The target is the SNase domain of a nuclease from Kangiella. The binder occupies a site formed by the target's N-terminal strands, a helix, and the loop and strand that follow it.

Target sequence: MIICCERGNGFTIRLKDIDAPERDQPYAEKSRAYMQELVMDKPVKLVGDKRDKYGRLLVDLVVDGKSVNEIMIREGMAWRWRYSKSKKLKQLEDSAKEKEKGLWSLPENQRMEPWEWRKKHMRRGSWKGR

Starting binder: MSDKEFLEKLKKLSPKEKIEEFIEFLKEFGLLNEEYLKELEKMKNADSVNIFEGGGVYFVLAEVGEERYVLAIPKSPDFKGFDFDSYN

This is the structural model for those sequences.
């Protein structure tokens, strides 16, 4: 999930420890709209100074003293990132699944993890792997 | 004057001056509300301020010590959403 300037060398961020549905993946539009409602017209604190291998700033977004990253997981708007070590996000994700929140209300055949979706529908890197 | 030309002129200003000019700009275009003003006033004391635009939105990035804040202000009152990609 990225907030950036479209027209230039804009500021690019990635939400730490979560993985949102890809553009054409089921629930993608609802996830995007929900996140937008959380952050638009509000001051957003960016917590974190690490960058990933693509130069994106890895952050926890905080609005009104609450983590947007955690809210997205709690409400079933994103998966926990498959390599996340966060016990809190795991607990929030498990609760969202049990309560069938957000994307967890979809039929199982519509709940593919974003990293599996990317493998099936997108090439990784700049080449086919030959 | 385009938004880009205006924002380019701000680059050489101090954080306080950038915010003051941007506040007047927002007033002129009817984009300032009390919540934005409150947050922008806090950013006057930042160590650095960068203001840029994209996707129908102005972004104000302020750095205070090790903390970093962004405020996103739509260019139109009718703005309905970001045009963004998922890179996750």
């Amino acid at each position: 999930m990225i907030i950036c300037c479209e027209r230039g060398n804009g500021f690019t961020i990635r939400l730490k420890d979560i993985d949102a549905p890809e553009r054409d993946q089921p629930y993608a539009e609802k996830s995007r709209a929900y996140m937008q409602e959380l952050v638009m017209d509000k001051p957003v604190k960016l917590v974190g100074d690490k960058r990933d291998k693509y130069g994106r700033l890895l952050v926890d977004l905080v609005v009104d003293g609450k983590s947007v990253n955690e809210i997205m997981i709690r409400e079933g708007m994103a998966w926990r990132w498959r390599y996340s070590k966060s016990k809190k996000l795991k607990q929030l994700e498990d609760s969202a699944k049990e309560k069938e929140k957000g994307l967890w209300s979809l039929p199982e055949n519509q709940r593919m993890e974003p990293w599996e979706w990317r493998k099936k529908h997108m090439r990784r890197g700049s080449w086919k792997g030959r | 004057m385009s938004d880009k030309e205006f924002l380019e002129k701000l680059k050489k200003l101090s954080p306080k001056e950038k915010i003051e000019e941007f506040i007047e700009f927002l007033k002129e275009f009817g984009l300032l509300n009390e919540e934005y003003l409150k947050e922008l006033e806090k950013m006057k004391n930042a160590d650095s301020v960068n203001i840029f635009e994209g996707g129908g939105v102005y972004f104000v990035l302020a750095e205070v010590g090790e903390e970093r804040y962004v405020l996103a202000i739509p260019k139109s009152p009718d703005f309905k959403g970001f045009d963004f990609d998922s890179y996750n």

The binder's third strand pairs with target V44 and L46, while its C-terminal loop runs past target M40, Q36 and R32. All structures here are computed models, and the outcomes are predictions drawn from them, not measurements. Each trial is compared with the parent, the best design so far, and only beneficial swaps are carried forward.

Trial 1 makes R68W in the third strand. The arginine pairs its backbone with target L46, lies against L46 and L57, and hydrogen-bonds to the G48 backbone. Predicted affinity falls sharply. No reliable pose emerges, perhaps because the rigid indole cannot fit where a flexible chain does.

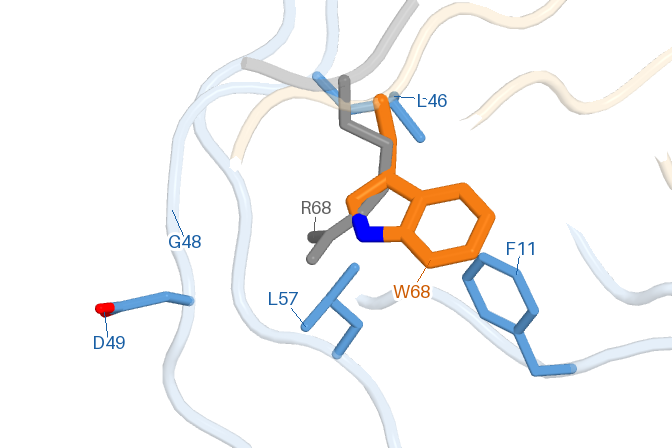
R68W, with the old side chain in gray, the new in orange, and target residues including L46, G48 and L57 in blue. Here and below, any dashes link polar atoms that lie close in one sampled model; the text follows the consensus of the predictions, so the two can differ.

Trial 2 is V70I, at a valine that pairs with target V44 and touches V44 and L46. The swap is predicted to be beneficial and is kept. Isoleucine preserves these contacts and reaches target C4, so its extra carbon probably fills spare hydrophobic space.

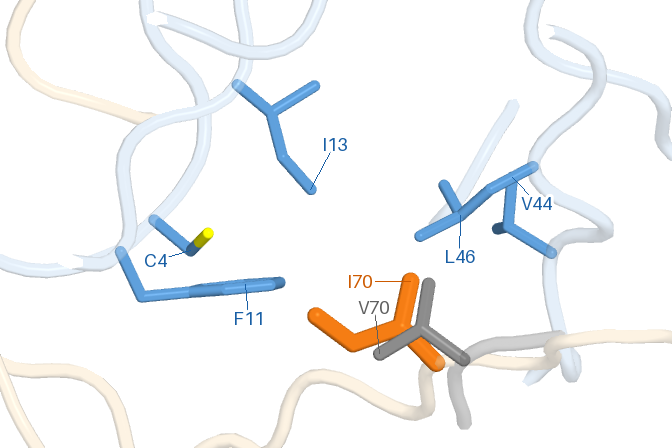
V70I among target C4, V44 and L46.

Trial 3, D85R, reverses the charge of a loop residue that only grazes target I2 and R7. Predicted affinity holds steady. The arginine lies against target R23, where repulsion may offset the added packing.

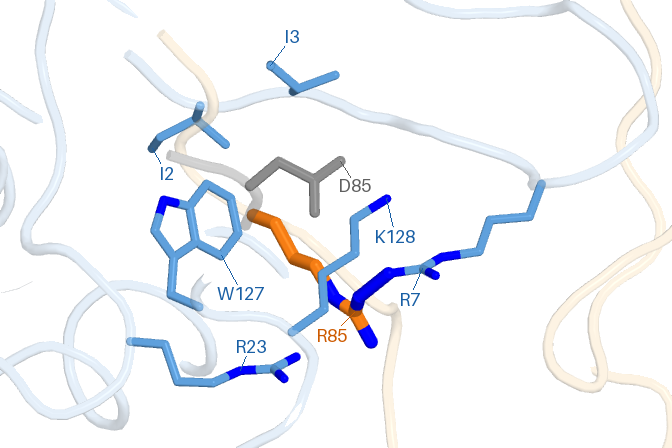
D85R with target I2, R7 and R23.

Trial 4 makes E35K in the third helix, where glutamate has no lasting target contact. This variant is predicted to bind far better and becomes the parent. Lysine settles against target D41, suggesting that a positive charge suits this acidic neighbor better than a negative one.

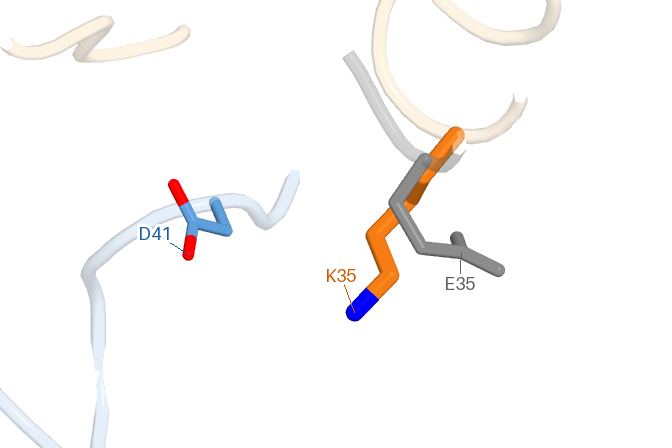
E35K beside target D41.

In trial 5, D85E lengthens an aspartate that, in this parent, forms a salt bridge with target R23. The swap is predicted to be neutral. Glutamate loses the bridge and merely brushes target I2, so the ion pair seems to contribute little.

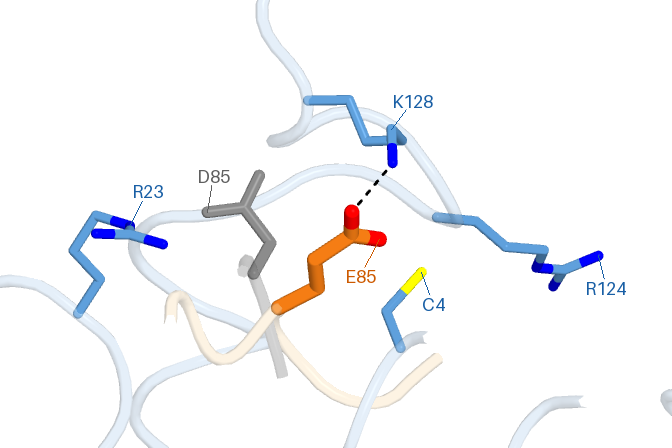
D85E with target C4 and R23.

Trial 6, K35Y, replaces the lysine resting on target D41. The modelled interface deteriorates. Tyrosine finds no stable partner, plausibly because it lacks the charge that draws lysine to the aspartate.

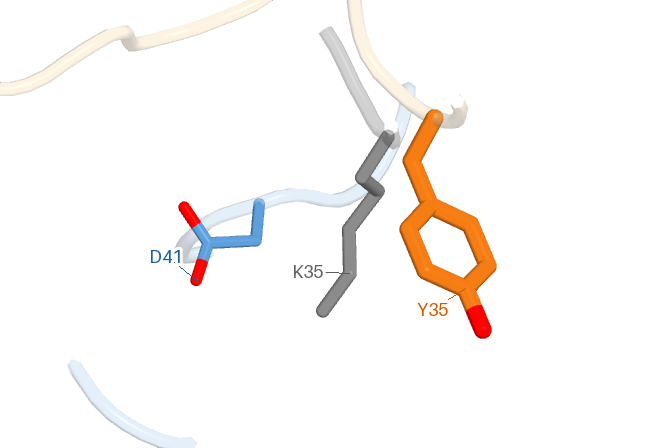
K35Y beside target D41.

Trial 7 makes E53P in the first strand, where glutamate sits near the similarly charged target E6. Predicted affinity is essentially unchanged. Proline only skims target C5 and E6, and relieving the repulsion apparently gains little.

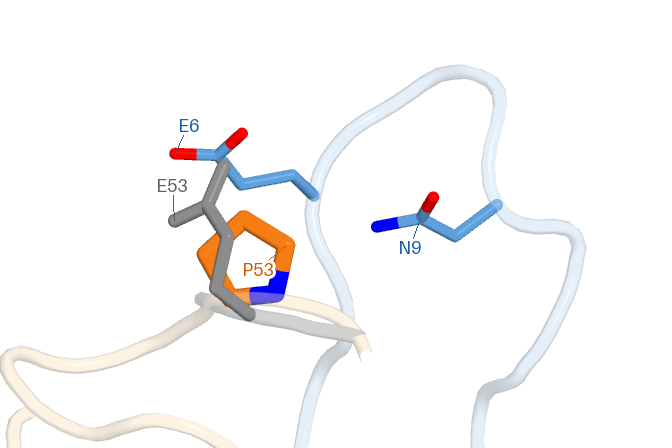
E53P with target E6 and N9.

Trial 8, A72M, enlarges a third-strand alanine that touches target M40. Predicted affinity rises, and the swap joins the parent. Methionine lies against target V39 and forms a backbone hydrogen bond with D41, which may secure this end of the strand pairing.

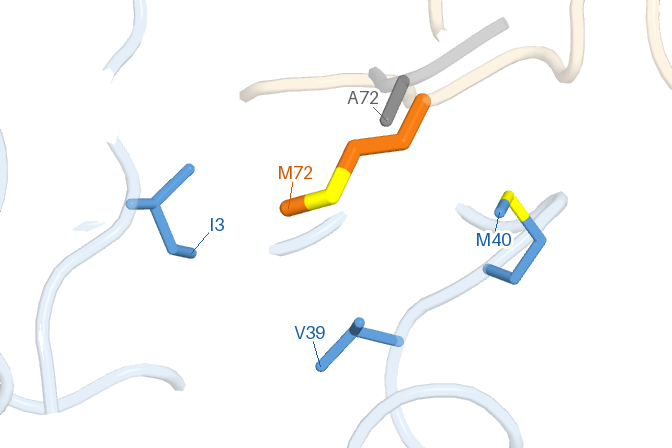
A72M among target I3, V39 and M40.

Trial 9 combines K35I, V57M, F82N and S86T. Binder K35 rests on target D41, V57 grazes M40, and S86 grazes E22 and R23. Binder F82 bonds through its backbone to target R32 and Q36 and covers Q36, V39 and M40. Together the swaps are predicted to be neutral. Binder M57 now presses on target M40 and N82 keeps only the R32 bond, while I35 and T86 make marginal contact. Gains may cancel losses, but their separate effects are unknown.

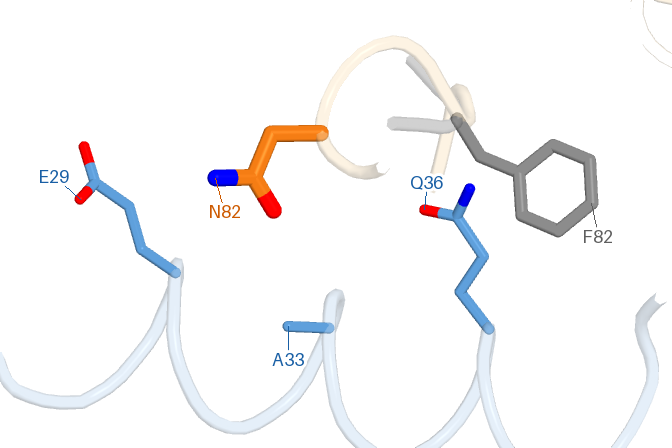
F82N with target E29, A33 and Q36, the old binder superimposed on the new pose.

Trial 10 combines F29K, F79P, D85L and S86Q. Binder F29, in the second helix, has no steady target partner. In the loop, F79 lies on target Q36 and M40, D85 brushes I2 and R7, and S86 brushes E22 and R23. The modelled interface improves, and all four swaps are kept.

Binder L85 now nestles among target M1, I3, R32, M35 and Q36, and bonds through its backbone to R32. Binder Q86 and F84 pair their backbones with target I2 and C4, respectively, and D83 forms a salt bridge with target R7. K29 and P79 make little or no contact. The likely gain is a loop that lies along the target's N-terminal strand with a hydrophobic anchor, although no single swap can be credited.

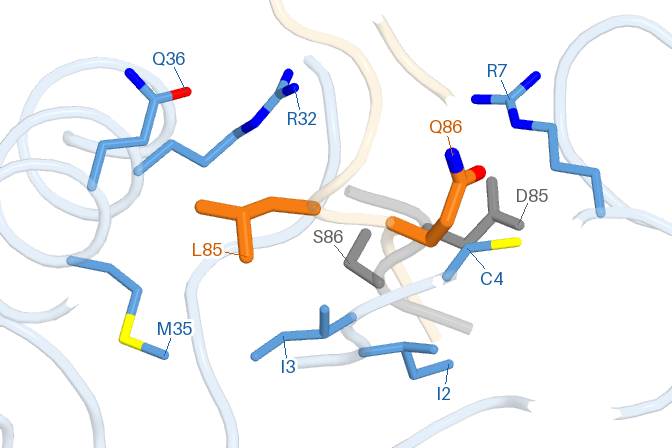
D85L and S86Q with target I2, I3, C4, R32 and M35, the old binder superimposed on the new pose.

Trial 11 is Y87W, at a tyrosine lying against target E22, R23 and R32. The variant is predicted to bind about as well as the parent. Tryptophan trades that packing for a backbone hydrogen bond to target R56, suggesting that the tail has alternative resting places.

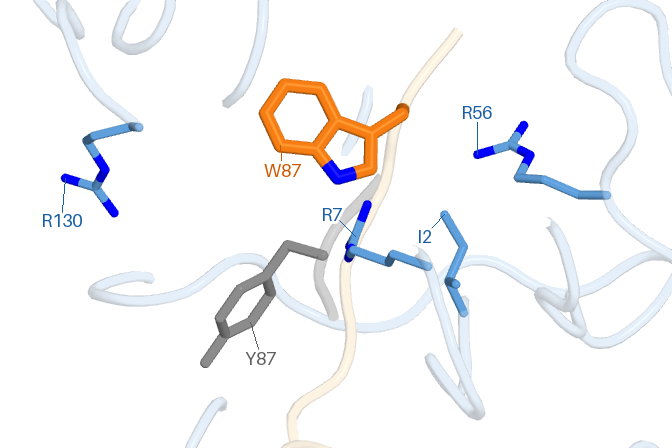
Y87W with target I2, R7 and R56, the old binder superimposed on the new pose.

Trial 12, F82D, replaces a residue that covers target Q36 and M40 and bonds through its backbone to R32. Predicted affinity hardly moves. Aspartate makes no lasting contact, so the ring appears dispensable, perhaps because binder F84 also covers Q36 and M40.

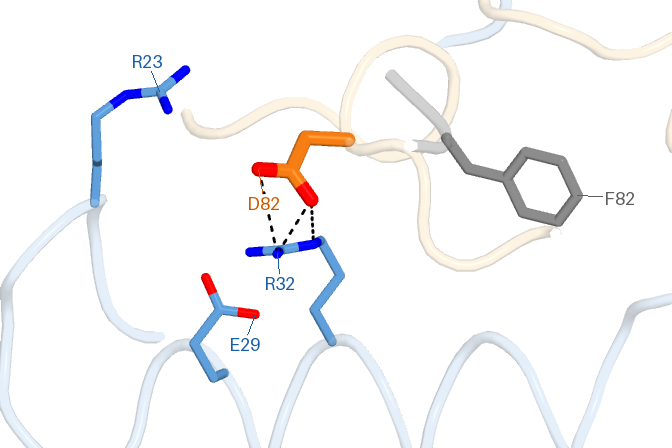
F82D with target R23, E29 and R32, the old binder superimposed on the new pose.

Trial 13 makes E53H, where glutamate now only skims target C5 and E6. The swap is predicted to be neutral. Histidine gains a backbone hydrogen bond with E6, but as with proline, the choice of residue here seems to matter little.

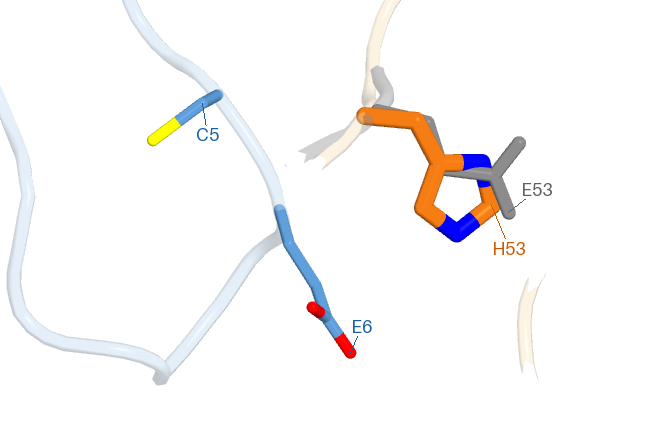
E53H beside target C5 and E6.

In trial 14, F84W enlarges a residue that touches target I3, Q36 and M40 and pairs with C4. Predicted affinity stays level. Tryptophan keeps these contacts and adds target V39, but binder F82 and L85 each lose some packing, which may cancel the gain.

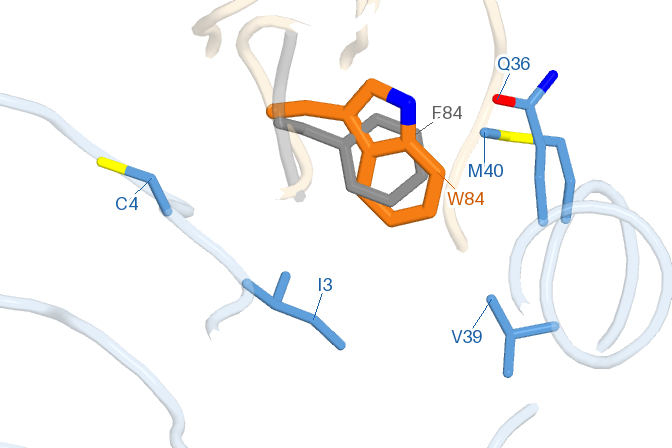
F84W among target I3, C4, Q36, V39 and M40.

Trial 15 combines F52E, R68M, Y69F and M72V. Binder F52 lies on target C5 and E6, R68 on L46, Y69 on K45, and M72 on V39. The variant is predicted to bind worse. Binder E52 brings a negative charge close to target E6, and V72 shifts from target V39 to M40. Binder M68 keeps its L46 pairing and adds target F11, while F69 stays on K45. Repulsion and lost packing are plausible causes, but the trial isolates neither.

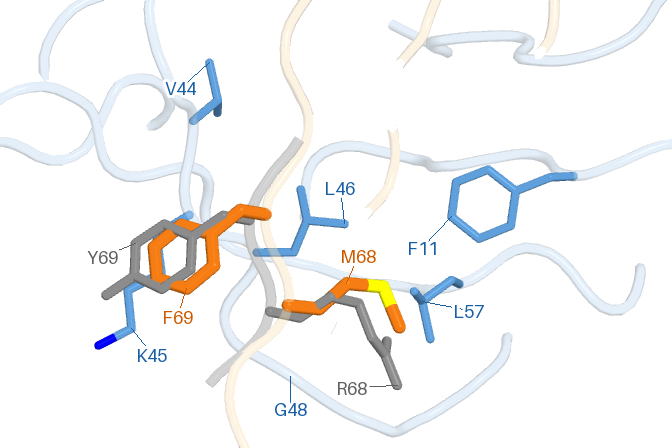
R68M and Y69F with target F11, K45 and L46.

Trial 16 makes F59I in the second strand, where phenylalanine touches target C5. The modelled interface neither improves nor deteriorates. Isoleucine also reaches C5, so a smaller hydrophobic group appears sufficient.

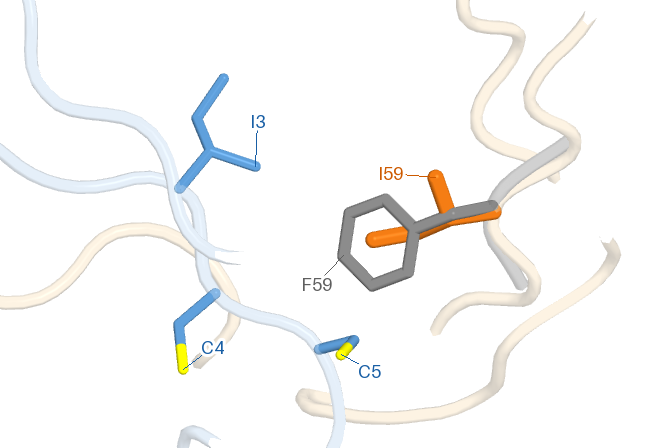
F59I with target I3, C4 and C5.

The best design is that of trial 10, which carries F29K, E35K, V70I, A72M, F79P, D85L and S86Q. Its interface is modelled with confidence, and it is predicted to bind far better than the start.

Final binder: MSDKEFLEKLKKLSPKEKIEEFIEFLKEKGLLNEKYLKELEKMKNADSVNIFEGGGVYFVLAEVGEERYILMIPKSPDPKGFDFLQYN

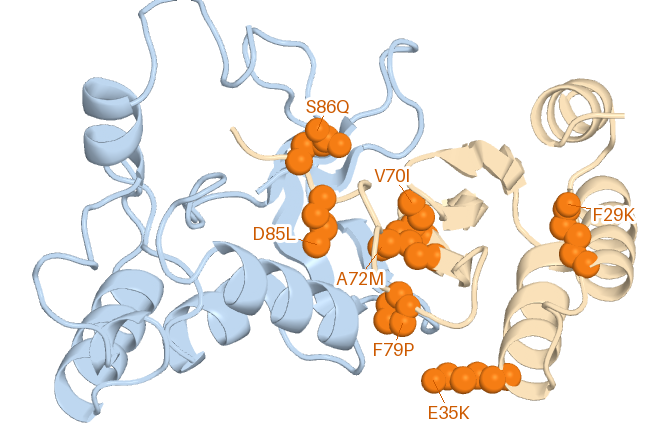
The final complex, with the target in pale blue, the binder in pale orange, and side chains that differ from the start as orange spheres.

The predictions favor a binder that pairs its backbone with two stretches of this target. Along the first, binder positions 68, 70 and 72 bond to target L46, V44 and D41. Isoleucine at 70 and methionine at 72 are preferred to the smaller starting residues, and lysine at binder position 35 complements target D41. Along the second, binder positions 84 and 86 bond to target C4 and I2, with an aromatic ring at 84 and leucine at 85 packing between the target's first strand and its helix. Support for this second arrangement comes from swaps made as a group.

Binder positions 53, 59, 82 and 87 tolerate the replacements tried. The predictions argue against tryptophan at 68, against glutamate or tyrosine at 35 and, less certainly, against an acidic residue at 52 facing target E6.